A protein surface that mixes charged and aromatic side chains poses two chemical problems at once: a binder has to cover the rings while leaving the charges either solvated or paired. The site considered here, on a glutaredoxin domain-containing protein from Bacillaceae, was of this kind, with lysines, histidine and tryptophans sharing a helix flanked by loops. The binder was an antibody Fv. All structures and binding outcomes described here were computed, not measured.

Target sequence: MKITVYINPACNPCKALKHWLWKNNVEFIEKDVINDESAAQELRNLNVNFTPYTVIETADVKHEVSGTDIKKISEILSLDETVKGL

Starting design: VH: EVQLVESGGGLVQPGGSLRLSCAASGFSFSFFYMNWVRQAPGKGLEWVGEIYSKLGGYTTHYAESVKGRFTISRDDSKNSLYLQMNSLKTEDTAVYYCAREALPFADESDEEDRTAPWGQGTTVTVSS VL: DIVMTQTPLSLSVTPGQPASISCKSSQSLLSKNGITGLNWVLQKPGQSPQRLIYEASKRDSGVPDRFSGSGSGTDFTLKISRVEAEDVGVYYCMQDLKLWTFGQGTKLEIK

Folding the sequences together gives this model.
Amino acid sequence: MKITVYINPACNPCKALKHWLWKNNVEFIEKDVINDESAAQELRNLNVNFTPYTVIETADVKHEVSGTDIKKISEILSLDETVKGL
Amino acid sequence: EVQLVESGGGLVQPGGSLRLSCAASGFSFSFFYMNWVRQAPGKGLEWVGEIYSKLGGYTTHYAESVKGRFTISRDDSKNSLYLQMNSLKTEDTAVYYCAREALPFADESDEEDRTAPWGQGTTVTVSS
Amino acid sequence: DIVMTQTPLSLSVTPGQPASISCKSSQSLLSKNGITGLNWVLQKPGQSPQRLIYEASKRDSGVPDRFSGSGSGTDFTLKISRVEAEDVGVYYCMQDLKLWTFGQGTKLEIK
């Protein structure tokens, strides 16, 4: 499973999402679309012009999650109440 | 520029209640997790609990020693963190600090977000 | 809970001499993202706590370079290369990988 998060480093929702992922011990690759042209091109190729944007790739399926929808991310990753502290 | 100021401490009898406040300024309060930490006289630091940001659903966690008696809340419109303490015991006597949880991925442009500021503390004395 | 154990619990140092404080955790503090959740916090007499070191070895802004942190996994060290009078206080290691826990504290005094 590969998790990529496209971010703008000045974006407060981006910072909050990264913190939430870290608190849940979720391994992810951060891609800075402001300072990394390759990351910016990847996001344009996805036809996305906003951050944060999360791509979750399993062996069979690719999920794309817009913004800070941590409920959707939790469902895709099968995080339970014990991991989230609920 | 970042400031945390606790208030609401005082003398209270066992079984009583007290509400502490922490006023925050100089940062985007709604995006940060907040913690309460206490220190009994002559003792070390003891974590009391945490509350997540709005994005984290305001999730709370508590130390076992206070679970069921203490409640952490926040009002992001007032940049304020609260600790409601009920059924107080003499062992709850301490200085109570609020502390901002640092963001773990800050770079140079986010250096302030990586800081971990603490308030000055407010004293709670539980005594008959 | 992650138990943090500090040694020594008190330390008396001649000014200008080095000091070293050990912290051991009951489990690894390395996150899946490669971040070590180990911090060092100083409480000077009559003051609130202040963080000195985060991620085991990174100094907070304004912390003198005579302070250095090292270690990984479960074993960590804070070193002060030359102790000054202003360094007196109680030093705590603290982990923030999970629900926060603190070591017992090490009281640093000047001889």

Residues are numbered sequentially along each chain. Binder residues are labelled heavy or light, and unlabelled residues belong to the target. Each design was made from, and compared with, the best design so far, termed the reference.

## Design 1: light 31

The first design placed tyrosine in place of light Ser31, a CDR-L1 residue that only grazed Trp22 and Asn25. With this mutation made, the antibody was predicted to bind far worse. No reliable model of the complex emerged, so the idea that the ring was too bulky for this position remained a conjecture.

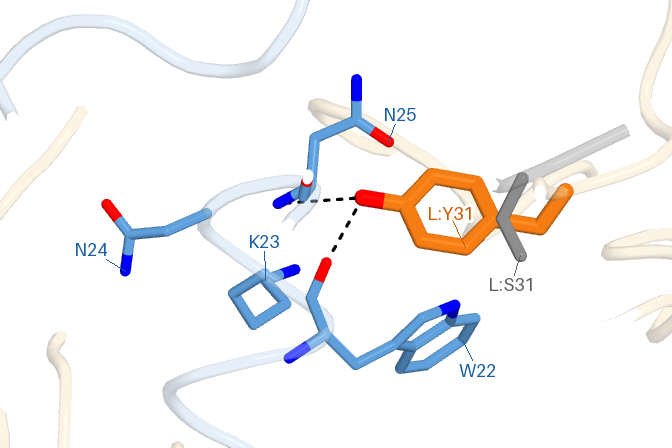
Tyrosine (orange) in place of light Ser31 (gray), with target residues Trp22 to Asn25 (blue). Throughout, dashed lines are the polar contacts of just the one model drawn; the discussion ignores those that don't recur across predictions.

## Design 2: heavy 31

Leucine was introduced in place of heavy Phe31, which lay in CDR-H1 against Asn12 and Pro13 at the start of the helix. Against the reference, it was predicted to tie on binding and was not retained. The leucine kept Asn12 and exchanged Pro13 for Lys15 and Ala16, suggesting that a nonpolar side chain could serve here without being aromatic.

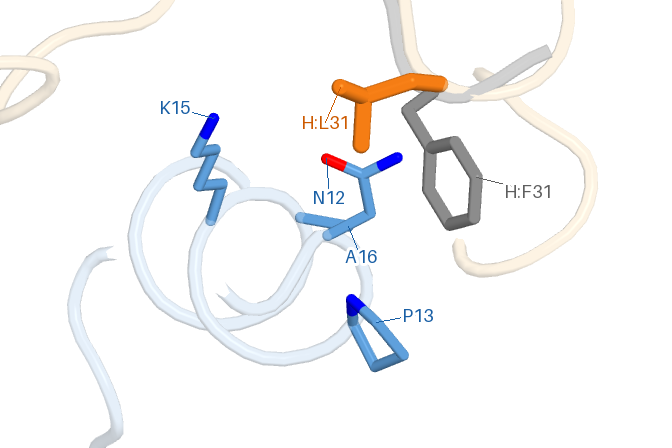
Leucine in place of heavy Phe31, with target Asn12, Pro13, Lys15 and Ala16.

## Design 3: heavy 31 and 33

This design combined glutamine in place of heavy Phe31 with aspartate in place of heavy Tyr33. The first ring had touched Asn12 and Pro13, the second His19 and Lys23. In silico, the pair lowered affinity for the target. The glutamine reached only Asn12, and the aspartate formed a salt bridge with Lys23 but gave up His19. The added ion pair apparently did not repay the lost packing, although neither mutation could be blamed alone.

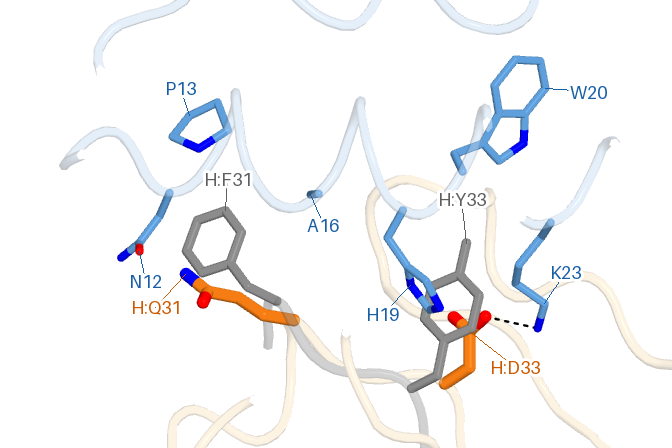
Glutamine and aspartate in place of heavy Phe31 and Tyr33, with target Asn12, Pro13, His19 and Lys23.

## Design 4: heavy 50 and light 33

Tyrosine in place of heavy Glu50, a CDR-H2 salt-bridge partner of Lys23, was paired with valine in place of light Asn33, a CDR-L1 residue that touched Phe28 and hydrogen-bonded to the backbone of Val26 and Phe28. The predicted affinity conferred by these mutations trailed that of the reference.

The tyrosine bonded to the Gly85 backbone, the valine rested on Trp22 and Phe28, and heavy Tyr52 left Lys23. Other light-chain residues gained contacts with Trp22 and Lys23, which probably failed to offset the missing salt bridge and asparagine hydrogen bonds.

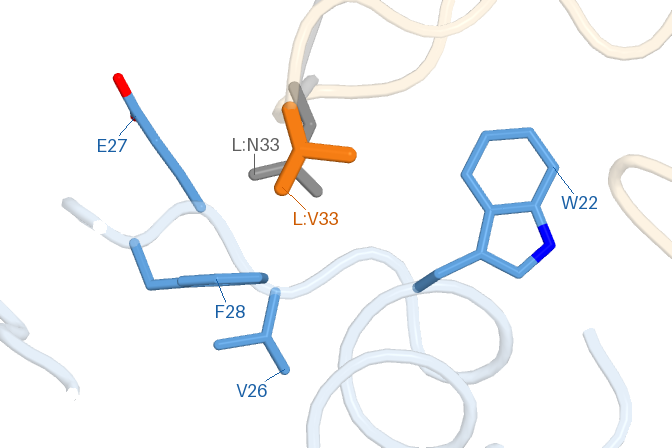
Valine in place of light Asn33, with target Trp22, Val26, Glu27 and Phe28.

## Design 5: heavy 113

Phenylalanine was tried in place of heavy Asp113, one of two CDR-H3 aspartates paired with Lys15. In silico, the variant's affinity was on par with the reference, which stayed unchanged. The ring lay against Asn12 and Lys15, and light Lys98 reached Leu86. Packing may have compensated for the lost ion pair, particularly with heavy Asp110 still available to the lysine.

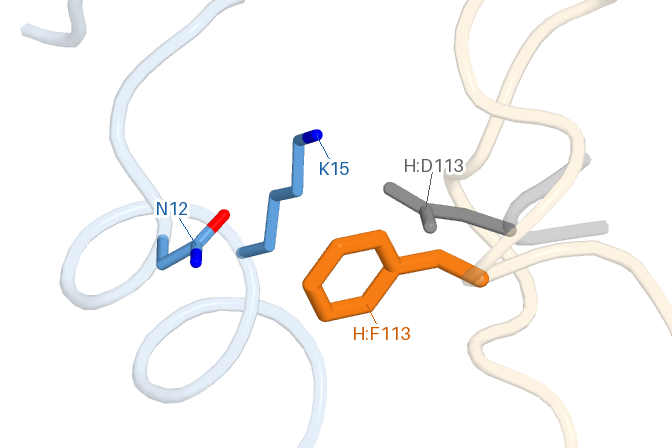
Phenylalanine in place of heavy Asp113, with target Asn12 and Lys15.

## Design 6: heavy 33

Phenylalanine in place of heavy Tyr33 removed the hydroxyl from the ring that contacted His19 and Lys23. With this change, the antibody was expected to bind equally well, and the reference was kept. Both contacts persisted, and heavy Phe31 also met Ala16, implying that the ring mattered more than its hydroxyl.

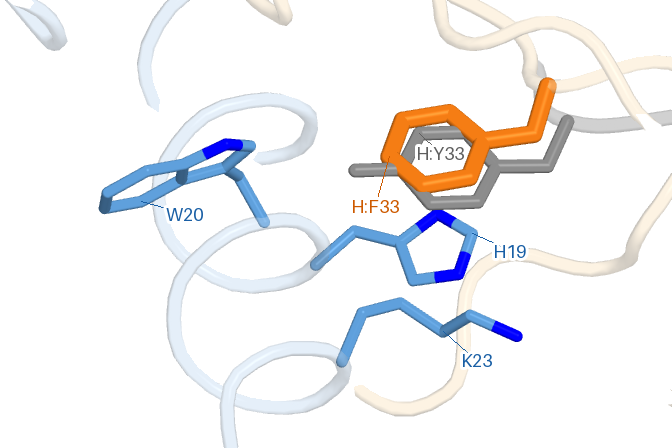
Phenylalanine in place of heavy Tyr33, with target His19, Trp20 and Lys23.

## Design 7: heavy 101 and light 97

Tyrosine was put in place of heavy Glu101 in CDR-H3, and phenylalanine in place of light Leu97 in CDR-L3. The glutamate had touched and hydrogen-bonded to His19 while pairing with Lys23; the leucine had only brushed Trp22. Against the reference, the combination was computed to tie and was set aside. The tyrosine still lay on His19 and hydrogen-bonded to Lys23, while the phenylalanine met Asn25. Either both mutations were nearly neutral or their effects cancelled.

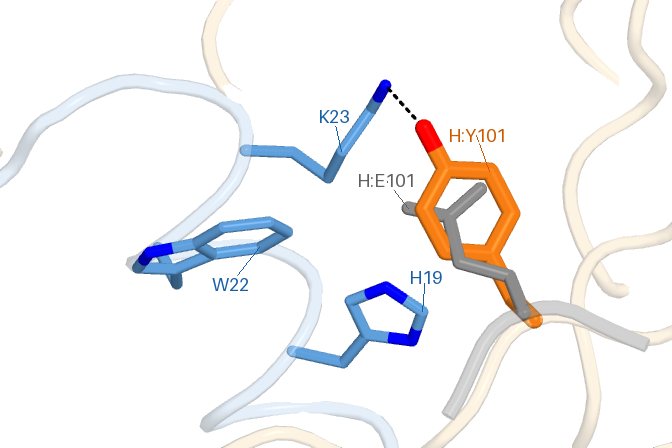
Tyrosine in place of heavy Glu101, with target His19, Trp22 and Lys23.

## Design 8: heavy 31 and 33

Glutamine in place of heavy Phe31 was now joined by asparagine in place of heavy Tyr33, replacing the rings that covered Asn12, Pro13, His19 and Lys23. In silico, these mutations lowered affinity sharply. The complex could not be modelled with confidence, so no contacts explained the result. It was consistent with design 3, however, in suggesting that CDR-H1 needed some nonpolar surface against the helix.

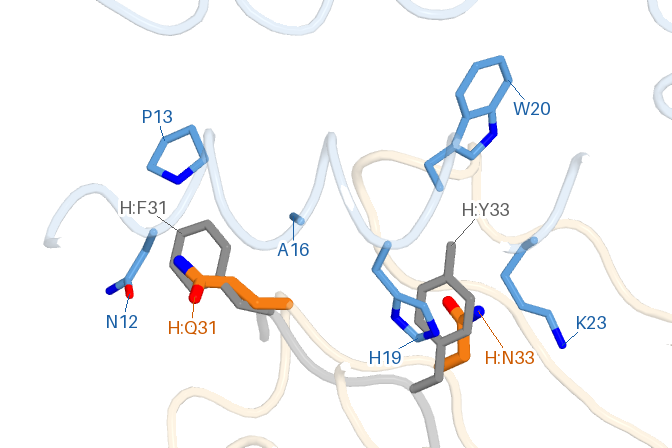
Glutamine and asparagine in place of heavy Phe31 and Tyr33, with target Asn12, Pro13, His19 and Lys23.

## Design 9: heavy 101 and 103

Tryptophan in place of heavy Glu101, the partner of His19 and Lys23, accompanied aspartate in place of heavy Leu103, which rested on Lys15 and His19. The modelled affinity conferred by the pair fell short of the reference.

The tryptophan contacted His19, Trp22 and Lys23 without polar bonds, and the aspartate hydrogen-bonded to His19 but missed Lys15. Heavy Phe31 lost Pro13, and heavy Tyr33 and Pro104 lost His19. The indole may have crowded its neighbours while depriving Lys23 of a partner, though removing the leucine could also have contributed.

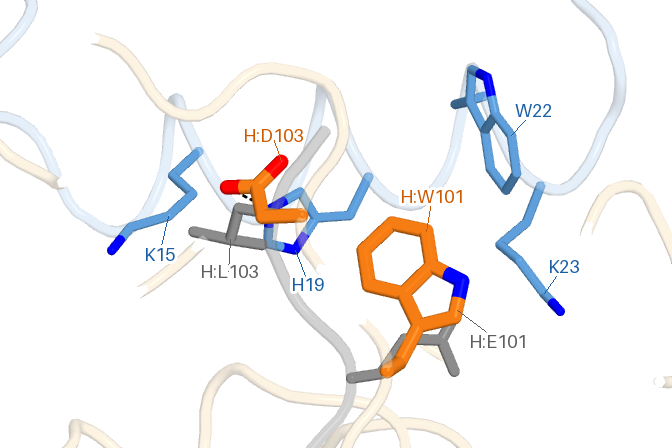
Tryptophan and aspartate in place of heavy Glu101 and Leu103, with target Lys15, His19, Trp22 and Lys23.

## Design 10: heavy 104 and 105

Further along CDR-H3, lysine was put in place of heavy Pro104, which contacted His19 and Trp22, and leucine in place of heavy Phe105, which contacted Lys18, Trp22 and Phe28. In silico, the variant's affinity improved greatly, and it became the reference.

The lysine kept both of the proline's contacts and added a backbone hydrogen bond to His19. The leucine touched Phe28 and made a backbone hydrogen bond to Lys18. Light Asn33 meanwhile left Phe28 for Trp22. Proline restricts the backbone and lacks an amide hydrogen, so its removal, perhaps helped by a smaller neighbour, plausibly let the loop bond to the helix. Neither mutation was tested alone.

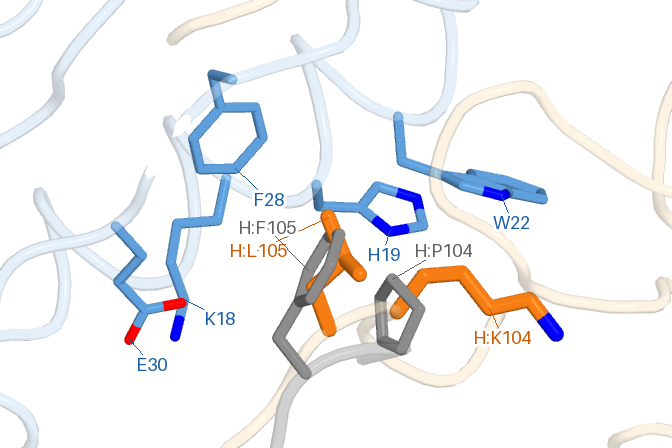
Lysine and leucine in place of heavy Pro104 and Phe105, with target Lys18, His19, Trp22 and Phe28.

## Design 11: heavy 55 and 107

Isoleucine in place of heavy Leu55 in CDR-H2 was combined with serine in place of heavy Asp107 in CDR-H3. In the reference, the leucine touched Ala16, Leu17, Trp20, Thr68 and Ile70, whereas the aspartate scarcely reached Lys18. Against the reference, this design was predicted to win on binding, and both mutations were carried forward.

The isoleucine sat against Pro13, Ala16 and Thr68, and the serine made no lasting contact. These contacts did not explain the gain, which might have reflected the fit of a β-branched side chain or the removal of a poorly paired charge.

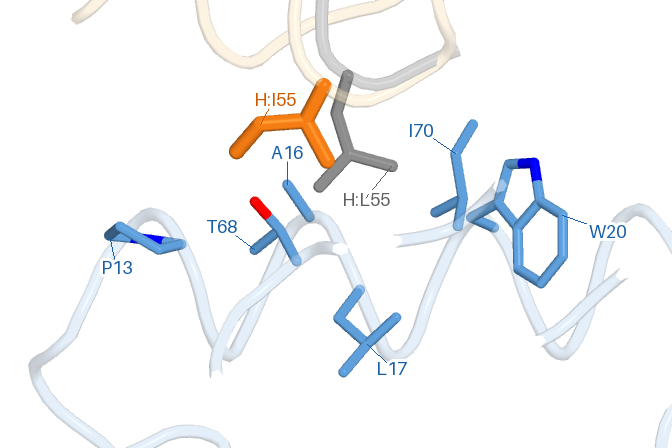
Isoleucine in place of heavy Leu55, with target Pro13, Ala16, Leu17, Trp20, Thr68 and Ile70.

## Design 12: light 97

Phenylalanine in place of light Leu97, which only skimmed Trp22, was next examined alone. With this mutation, the antibody was predicted to bind better, and the design became the reference. The new residue lay against Lys84 near the target's C-terminus and made a backbone hydrogen bond to it, while light Ser31 lost a hydrogen bond to Trp22. The larger side chain probably extended the interface. In design 7 it had met Asn25 instead, so its role appeared to depend on the surrounding sequence.

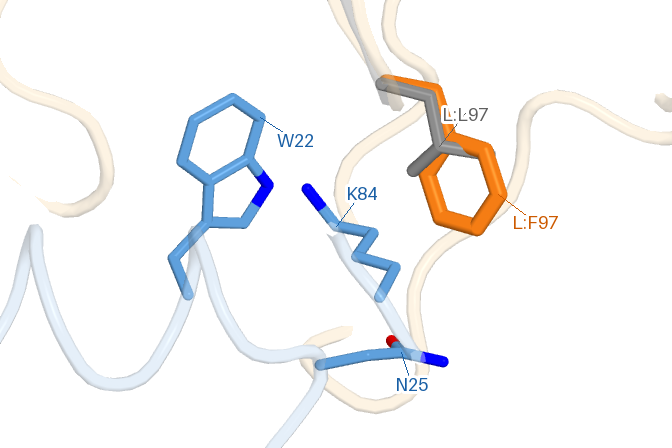
Phenylalanine in place of light Leu97, with target Trp22, Asn25 and Lys84.

## Design 13: heavy 102 and light 97

Proline in place of heavy Ala102, a CDR-H3 residue in marginal contact with His19, was paired with arginine in place of light Phe97, the partner of Lys84. In silico, the mutations left affinity essentially unaltered and were not retained. The proline remained marginal, while the arginine touched and hydrogen-bonded to Asn25. That interaction may have balanced the loss of CDR-L3 contacts with Lys84 and Leu86.

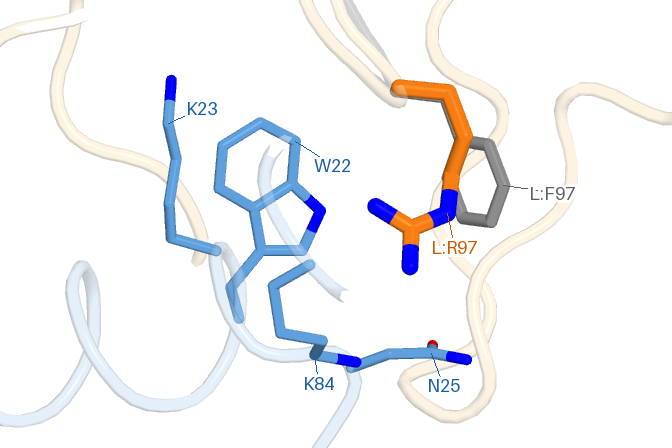
Arginine in place of light Phe97, with target Trp22, Lys23, Asn25 and Lys84.

## Design 14: heavy 33 and light 99

Phenylalanine in place of heavy Tyr33, beside His19 and Lys23, was combined with isoleucine in place of light Leu99, which touched Leu86 from CDR-L3. The computed affinity conferred by the pair roughly equalled that of the reference, which was kept. The phenylalanine added Trp20 and heavy Phe31 added Ala16, but the isoleucine had no stable partner, and light Phe97 and Lys98 left Lys84. Either the helix contacts compensated or the C-terminal contacts contributed little.

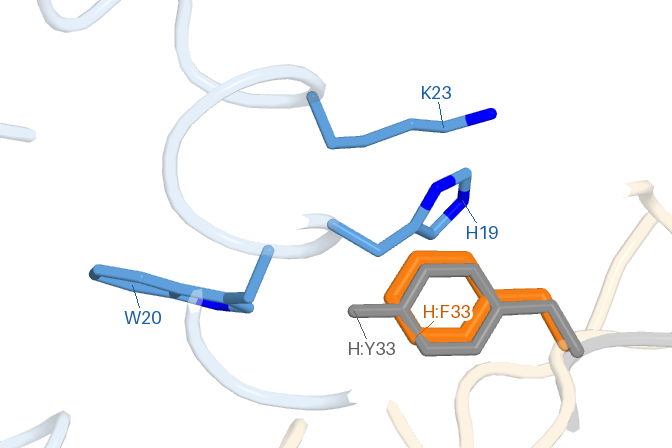
Phenylalanine in place of heavy Tyr33, beside target His19, Trp20 and Lys23.

## Design 15: light 99

Lysine in place of light Leu99 put a charge where a nonpolar side chain had met Leu86. In silico, the variant's affinity declined relative to the reference. The lysine found no steady partner, and light Phe97 and Lys98 again left Lys84. Design 14 had lost the same contacts without a net penalty, so the difference may have lain in its added helix packing, or in repulsion here between the new charge and a lysine-rich target.

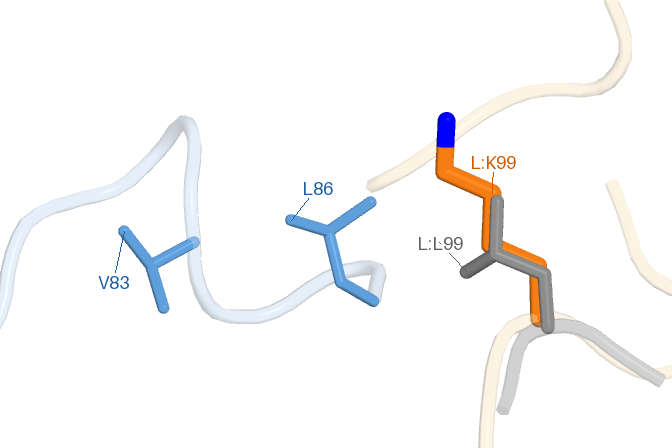
Lysine in place of light Leu99, with target Val83 and Leu86.

## The resulting interface

Design 12 was the best overall and was predicted, with a confidently modelled interface, to bind far better than the start. It carried isoleucine, lysine, leucine and serine in place of heavy Leu55, Pro104, Phe105 and Asp107, respectively, and phenylalanine in place of light Leu97.

Final design: VH: EVQLVESGGGLVQPGGSLRLSCAASGFSFSFFYMNWVRQAPGKGLEWVGEIYSKIGGYTTHYAESVKGRFTISRDDSKNSLYLQMNSLKTEDTAVYYCAREALKLASESDEEDRTAPWGQGTTVTVSS VL: DIVMTQTPLSLSVTPGQPASISCKSSQSLLSKNGITGLNWVLQKPGQSPQRLIYEASKRDSGVPDRFSGSGSGTDFTLKISRVEAEDVGVYYCMQDFKLWTFGQGTKLEIK

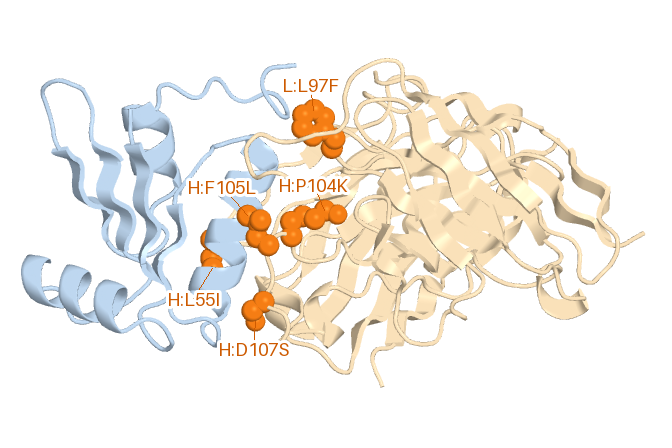
The final complex, with the target in pale blue, the binder in pale orange and side chains that differ from the start as orange spheres.

The predictions favored nonpolar cover along the helix together with polar partners for its lysines. The cover came from phenylalanine or leucine at heavy 31, an aromatic ring at heavy 33, and heavy Tyr52, Ile55 and Leu103. Heavy Glu50 and Glu101 paired with Lys23, and heavy Asp110 and Asp113 with Lys15, although heavy 113 also accepted phenylalanine. At heavy 104 and 105, the models preferred a lysine and leucine pair making backbone hydrogen bonds to His19 and Lys18. On the light chain, they favored a small residue at 31, a large one such as phenylalanine at 97, and an aliphatic one at 99.

The predictions argued against tyrosine at light 31, lysine at light 99, and polar replacements for both CDR-H1 rings. They also disfavored the combinations that removed a glutamate from Lys23 along with either the hydrogen bonds of light Asn33 or the nonpolar surface of heavy Leu103.